# Designing a helical minibinder against PemK

The target is the growth inhibitor PemK from Acetobacteraceae. Its binding site combines strands that carry hydrophobic side chains, a helix lined with polar ones, and the loop that follows that helix.

Target sequence: PLPDPEPGLVISYEFLWSHEADDGQDRGNKIRPALILLVTTENHEKTVWVSPITHTEPNNEIDGVEIPERVRNFLGLDNKRQWIIVNEINSFRWPGIDVYPLVYSSGTYEYGTIPPKLFDIVKNAQSQNSINPIQRNEIR

Starting binder, 64 residues: SSSAVKKIIKELKKNIENRQILIKAVKAEIRQTKGGSSKSLKKWLKLLEEKLDKLKKQLEEAEQ

In silico complex, binder last:
């Protein structure tokens, strides 16, 4: 079943990069892990802000936070180096149409929650970066 | 040039607006949070507000 969204939770999500949106796409090219930065509630509806996780090292060190190997293992991510990209954000109403189950799971949509120390590093890095969330479509 | 300056101003205003939205949301989360976990949120808020002040100053300078 879908989890209750919480800040720090990593979900399986079809993230839309800014360059993909600029190219006219309404959907991301692939499903990837994405970190929930924030959950807001208004009129009993939750809005979620997420940043993507990628195997591509950011060109500028300040744009991303590397996920340590021990945390990758805990979350069930693969063994390759991975970064949370803090200057890319999608926002959407929960539950979103772009949230997908994990590949070999029949009812799991999340990897797990990052440790609080890592999340603090992410928040710090995010605060220094541009904030340009892409609001995702609710219907396809 | 005037066109380049107008683009910078438009981007600054957009970034300021989006940061204010996030700040409002973080403030709301702090009000709903029990006990010690709000320390991390308050630190995040302070950093967001400090950057907001810098962006507003940049906007003022660009508009001169």
């Amino acid at each position: 079943p879908l989890p209750d969204p919480e800040p720090g939770l990593v979900i399986s999500y079809e993230f839309l990069w800014s360059h993909e949106a600029d190219d006219g796409q309404d959907r991301g090219n692939k499903i990837r892990p994405a970190l929930i930065l924030l959950v807001t509630t208004e009129n009993h509806e939750k809005t979620v802000w997420v940043s993507p996780i990628t195997h591509t090292e950011p060109n500028n060190e300040i744009d991303g936070v590397e996920i340590p190997e021990r945390v990758r293992n805990f979350l069930g991510l693969d063994n390759k180096r991975q970064w949370i990209i803090v200057n890319e954000i999608n926002s959407f109403r929960w539950p979103g149409i772009d949230v997908y189950p994990l590949v070999y799971s029949s009812g799991t949509y999340e990897y797990g929650t990052i440790p609080p120390k890592l999340f603090d590093i992410v928040k710090n890095a995010q605060s220094q970066n541009s904030i340009n969330p892409i609001q995702r479509n609710e219907i396809r | 040039s005037s066109s380049a300056v107008k683009k910078i101003i438009k981007e600054l205003k957009k970034n300021i607006e989006n940061r204010q939205i996030l700040i409002k949301a973080v403030k709301a989360e702090i009000r709903q949070t029990k006990g010690g976990s709000s320390k991390s949120l308050k630190k995040w808020l302070k950093l967001l507000e400090e950057k907001l002040d810098k962006l507003k100053k940049q906007l003022e300078e660009a508009e001169q």

All structures and binding outcomes here are computational estimates, and none has been measured.

The binder starts with two helices against the target. On helix 1, Asn18 and Arg19 hydrogen-bond to target backbone between Ser127 and Ile131, Ile21 and Leu22 rest on target Trp49, and Ala25 meets target Leu38. On helix 2, Ser40, Trp44, Leu47 and Leu48 follow the target helix from Asp120 to Ser127. Each variant edits the best binder so far, called the parent, and is compared with it.

## Helix 1 and the edges of the interface

What happens if we change arginine 19 to alanine and isoleucine 21 to alanine?

Prediction: The variant is expected to be a far weaker binder. In the parent, Arg19 bonds to the backbone of target Ser127 and Asn129 and lies against Ile131, while binder Ile21 covers target Trp49. With both cut back to methyl groups, the binder cannot be placed reliably. At least one probably matters, but the pair does not tell us which.

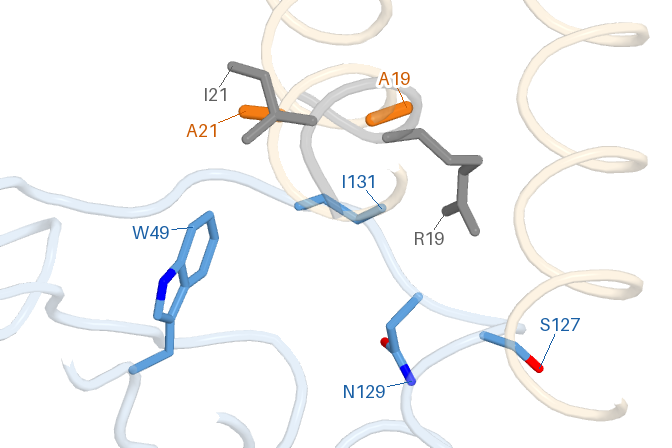
Arginine 19 to alanine and isoleucine 21 to alanine, with old side chains gray, new ones orange, and target Trp49, Ser127, Asn129 and Ile131 blue. Each close-up shows one of several predicted models, with close polar atoms joined by dashes; the text counts only contacts that most of the models share.

What about leucine 55 to phenylalanine, on helix 2?

Prediction: The edit is predicted to be tolerated, with no real gain, so the parent stays. Neither side chain keeps hold of the target, and new contacts elsewhere, such as binder Ala25 with target Trp49, bring no evident benefit.

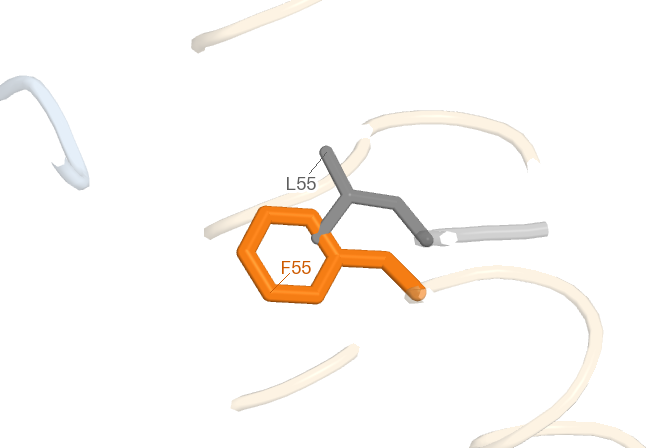
Leucine 55 to phenylalanine, with no target residue near enough to draw.

How does the same substitution fare on helix 1, as leucine 22 to phenylalanine?

Prediction: Predicted affinity increases, and this variant becomes the parent. Leucine touches target Trp49, whereas phenylalanine also reaches Leu37, Leu38, Ile89, Gln126 and Ile131. The broad ring appears to fill a largely hydrophobic pocket between the target's strands and helix, burying surface that leucine cannot.

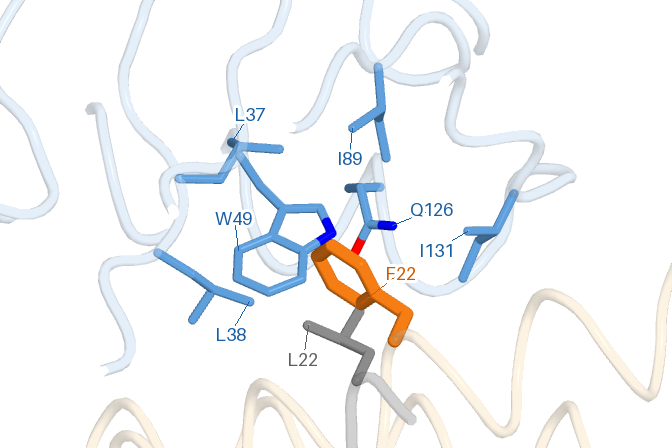
Leucine 22 to phenylalanine among target Leu37, Leu38, Trp49, Ile89, Gln126 and Ile131.

What if we change arginine 19 to glutamine and phenylalanine 22 to methionine?

Prediction: The pair is predicted to impair binding. The shorter Gln19 loses arginine's backbone hydrogen bonds and only grazes target Asn129. Binder Met22 remains in the pocket but misses target Leu37 and Ile89, and binder Trp44 also leaves target Leu37. Either edit could be responsible.

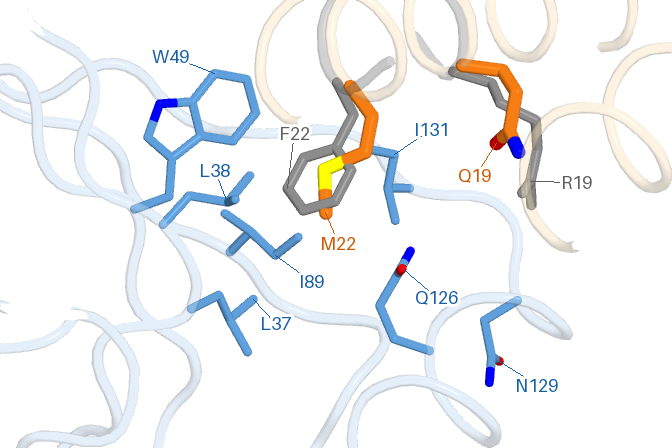
Arginine 19 to glutamine and phenylalanine 22 to methionine, near target Leu37, Trp49, Ile89, Asn129 and Ile131.

What does glycine 35 to proline do in the loop between the binder's helices?

Prediction: Predicted binding is about the same, and the parent is retained. Proline restricts the backbone far more than glycine, but neither residue steadily engages the target, and any stiffening brings no apparent reward.

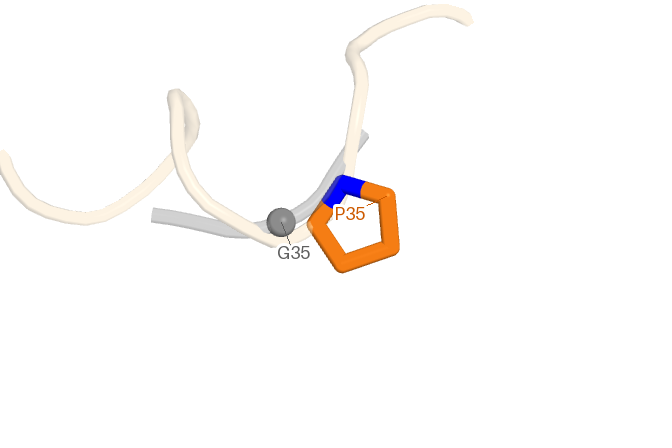
Glycine 35 to proline, with no target residue within drawing range.

What follows from lysine 14 to tyrosine together with glutamate 29 to methionine?

Prediction: Predicted affinity hardly changes, and neither edit is kept. Binder position 14 only brushes target Asn132 with either side chain. Binder Met29 adds target Pro7 and Val39 to glutamate's contact with Leu38, while binder Phe22 loses target Leu37. Touching more residues need not make a better interface.

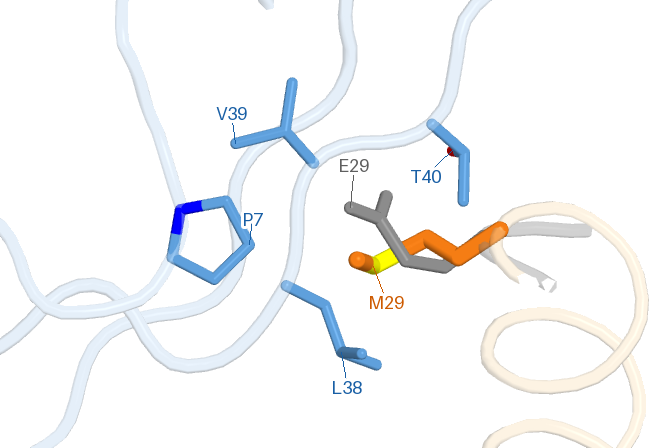
Glutamate 29 to methionine beside target Pro7, Leu38, Val39 and Thr40.

How does the binder respond to phenylalanine 22 to serine?

Prediction: The edit is predicted to be severely damaging. No dependable bound arrangement emerges, presumably because small, polar serine cannot replace a ring nestled among target Leu37, Leu38, Trp49 and Ile89. This single edit marks binder Phe22 as a likely anchor.

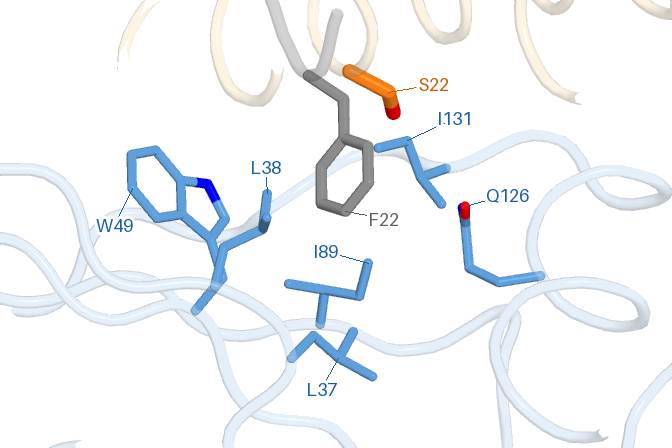
Phenylalanine 22 to serine, with target Leu37, Leu38, Trp49, Ile89, Gln126 and Ile131.

What would you expect from valine 26 to leucine plus alanine 28 to lysine?

Prediction: The pair is predicted to improve binding, and both edits pass into the new parent. Leu26 keeps valine's contact with target Leu38. Lys28 still lies against target Thr40 and adds a salt bridge to Glu42. Nearby, binder Glu29 gains a hydrogen bond to the backbone of target Val39 and binder Gln32 meets target Thr41, although binder Asn18 loses its bond to target Asn132. Charge pairing is a plausible explanation, but neither edit is tested alone.

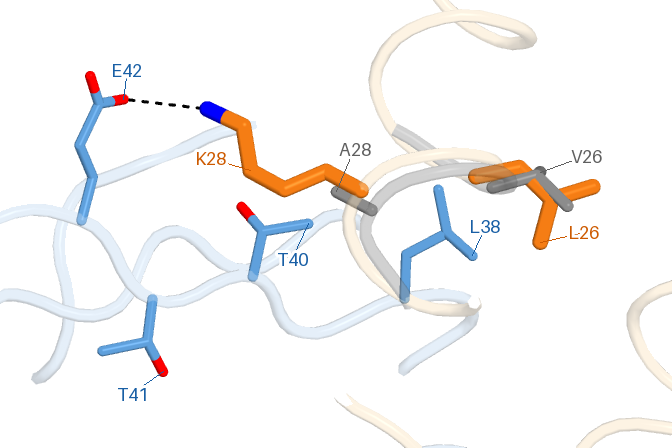
Valine 26 to leucine and alanine 28 to lysine, with target Leu38, Thr40, Thr41 and Glu42.

## Helix 2 and the target's polar helix

What is the effect of lysine 51 to glutamine?

Prediction: Predicted binding is weaker. Both side chains merely skim target Ser127 and Gln128, and binder Asn18 even regains its bond to target Asn132. The contacts do not explain this loss.

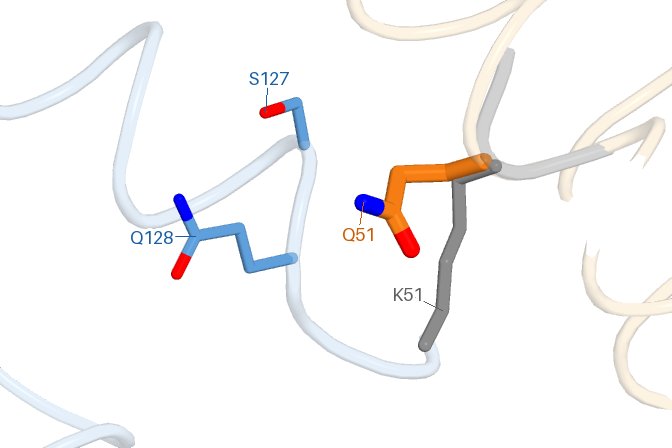
Lysine 51 to glutamine near target Ser127 and Gln128.

What if lysine 39 to alanine accompanies leucine 55 to phenylalanine?

Prediction: The variant is expected to bind much like the parent, which stays. Neither position has a lasting target contact before or after, and the separation of binder Asn18 from close packing with target Ile131 carries no clear cost.

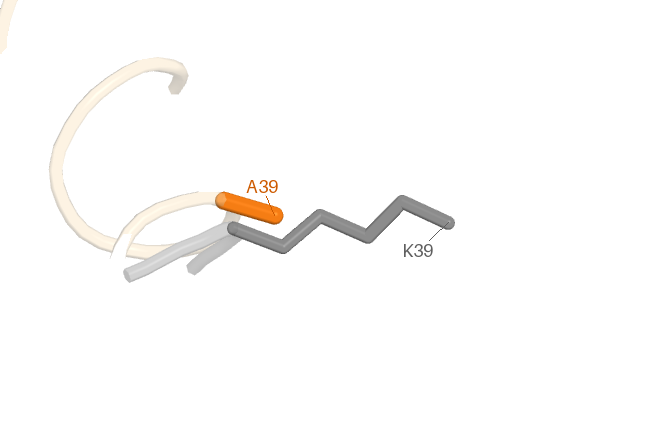
Lysine 39 to alanine, with no target residue close enough to show.

How do leucine 48 to glutamine and lysine 51 to glutamine fare together?

Prediction: Predicted affinity decreases. Gln48 keeps leucine's contact with target Ser127 and adds hydrogen bonds to it and Gln126, while binder Gln51 stays at the fringe. Meanwhile, binder Arg19, Phe22 and Trp44 each lose some packing. Since the edit at position 51 is predicted to be damaging by itself, we cannot pin the loss on Gln48.

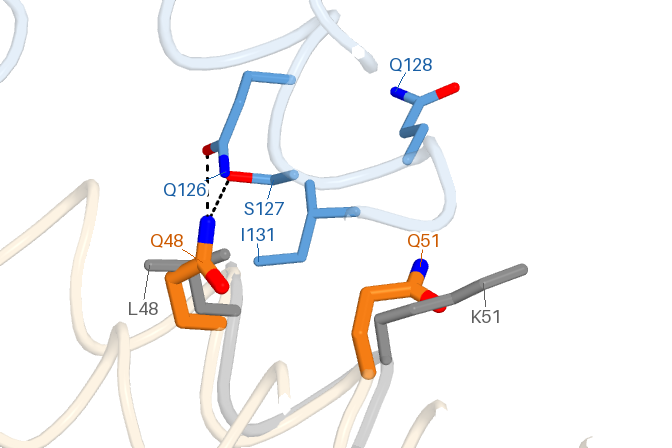
Leucine 48 to glutamine and lysine 51 to glutamine, with target Gln126, Ser127, Gln128 and Ile131.

What about serine 37 to lysine combined with leucine 55 to phenylalanine?

Prediction: The edits are predicted to be neutral and are not carried forward. Neither position settles against the target. Binder Asn18 and Arg19 lose their packing against target Ile131, and binder Ser40 loses its bond to target Asp120, suggesting that these particular contacts are dispensable.

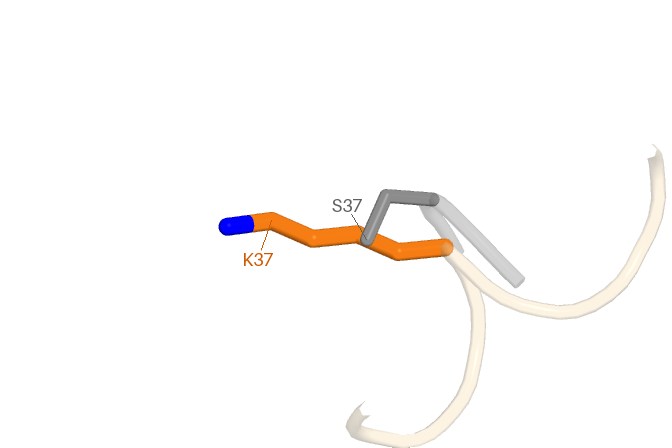
Serine 37 to lysine, with no target residue near enough to appear.

What happens when one aromatic replaces another, in tryptophan 44 to tyrosine?

Prediction: The variant is expected to be a weaker binder. Tryptophan spans target Leu37, Leu38, Lys123 and Gln126, hydrogen-bonding to Gln126 and the Lys123 backbone. Tyrosine keeps the Gln126 bond and touches target Lys123 and Ser127, but loses both leucines and the backbone bond. Binder Phe22 also loses target Leu37, Ile89 and Gln126, so the larger tryptophan ring may help seat its neighbour.

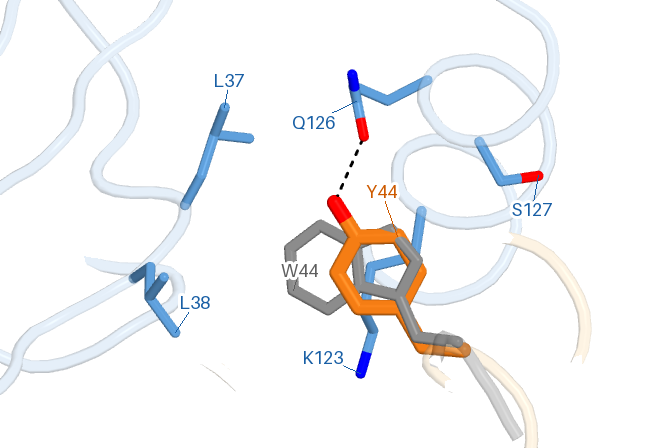
Tryptophan 44 to tyrosine among target Leu37, Leu38, Lys123, Gln126 and Ser127.

What does serine 40 to proline do?

Prediction: The edit is predicted to be tolerated, leaving the parent in place. Serine hydrogen-bonds to target Asp120 and Lys123, whereas proline only just reaches Lys123. Those bonds may be worth little in competition with water, and a position early in the helix may ease proline's usual disruption.

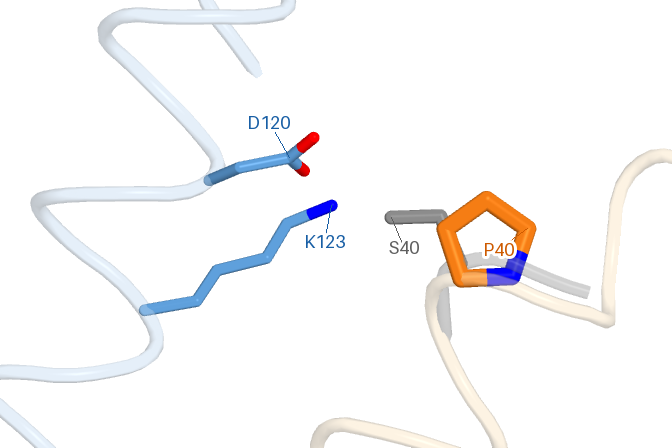
Serine 40 to proline beside target Asp120 and Lys123.

What would you expect from lysine 51 to valine?

Prediction: Predicted affinity is essentially unchanged, and lysine stays. Valine makes the same faint contact with target Ser127 and Gln128. It removes the positive charge just as glutamine does, so charge loss alone seems unable to explain the glutamine result.

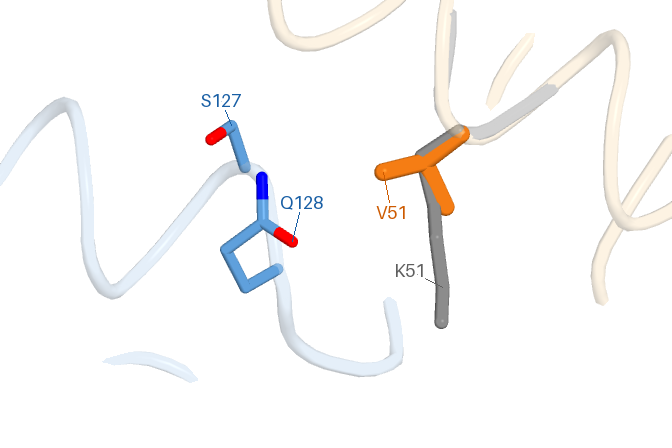
Lysine 51 to valine near target Ser127 and Gln128.

What follows from serine 37 to lysine with leucine 48 to asparagine?

Prediction: Predicted binding is about level with the parent's, and neither edit is adopted. Position 37 still has no stable target contact. Asn48 trades leucine's packing against target Ser127 for hydrogen bonds to it and Gln126, while other polar contacts rearrange. Polar groups must shed water to pair up, which may cancel the benefit.

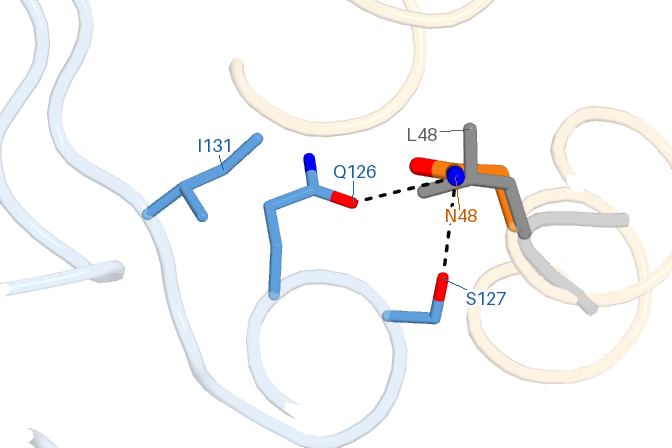
Leucine 48 to asparagine, with target Gln126, Ser127 and Ile131.

## The whole interface

The best design carries leucine 22 to phenylalanine, valine 26 to leucine and alanine 28 to lysine. It is expected to be a far stronger binder than the starting design, and its interface is modelled with confidence.

Final sequence: SSSAVKKIIKELKKNIENRQIFIKALKKEIRQTKGGSSKSLKKWLKLLEEKLDKLKKQLEEAEQ

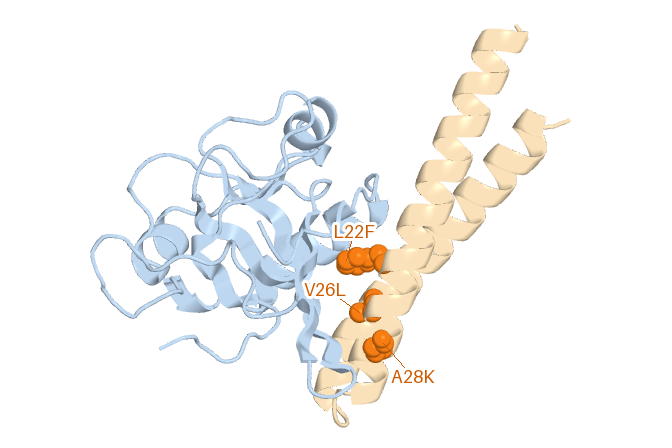
The final complex, with the target pale blue, the binder pale orange and side chains that differ from the start as orange spheres.

Against PemK, the predictions favor large aromatics at the centre of the binder's face: Phe22 in the pocket around target Trp49 and Ile89, and Trp44 bridging the target's strands and helix. They favor hydrophobic Leu26 against target Leu38 together with positively charged Lys28 opposite target Glu42. They also favor retaining the binder pair Arg19 and Ile21, a long hydrogen-bond donor for the target backbone and a hydrophobic partner for target Trp49.

On the binder, the predictions argue against a small polar residue at 22, tyrosine at 44, glutamine at 51, and alanines at both 19 and 21. They offer no gain from extra hydrogen bonds at 48, or from the substitutions tried at 35, 37, 39 and 55, which lie off the contact surface.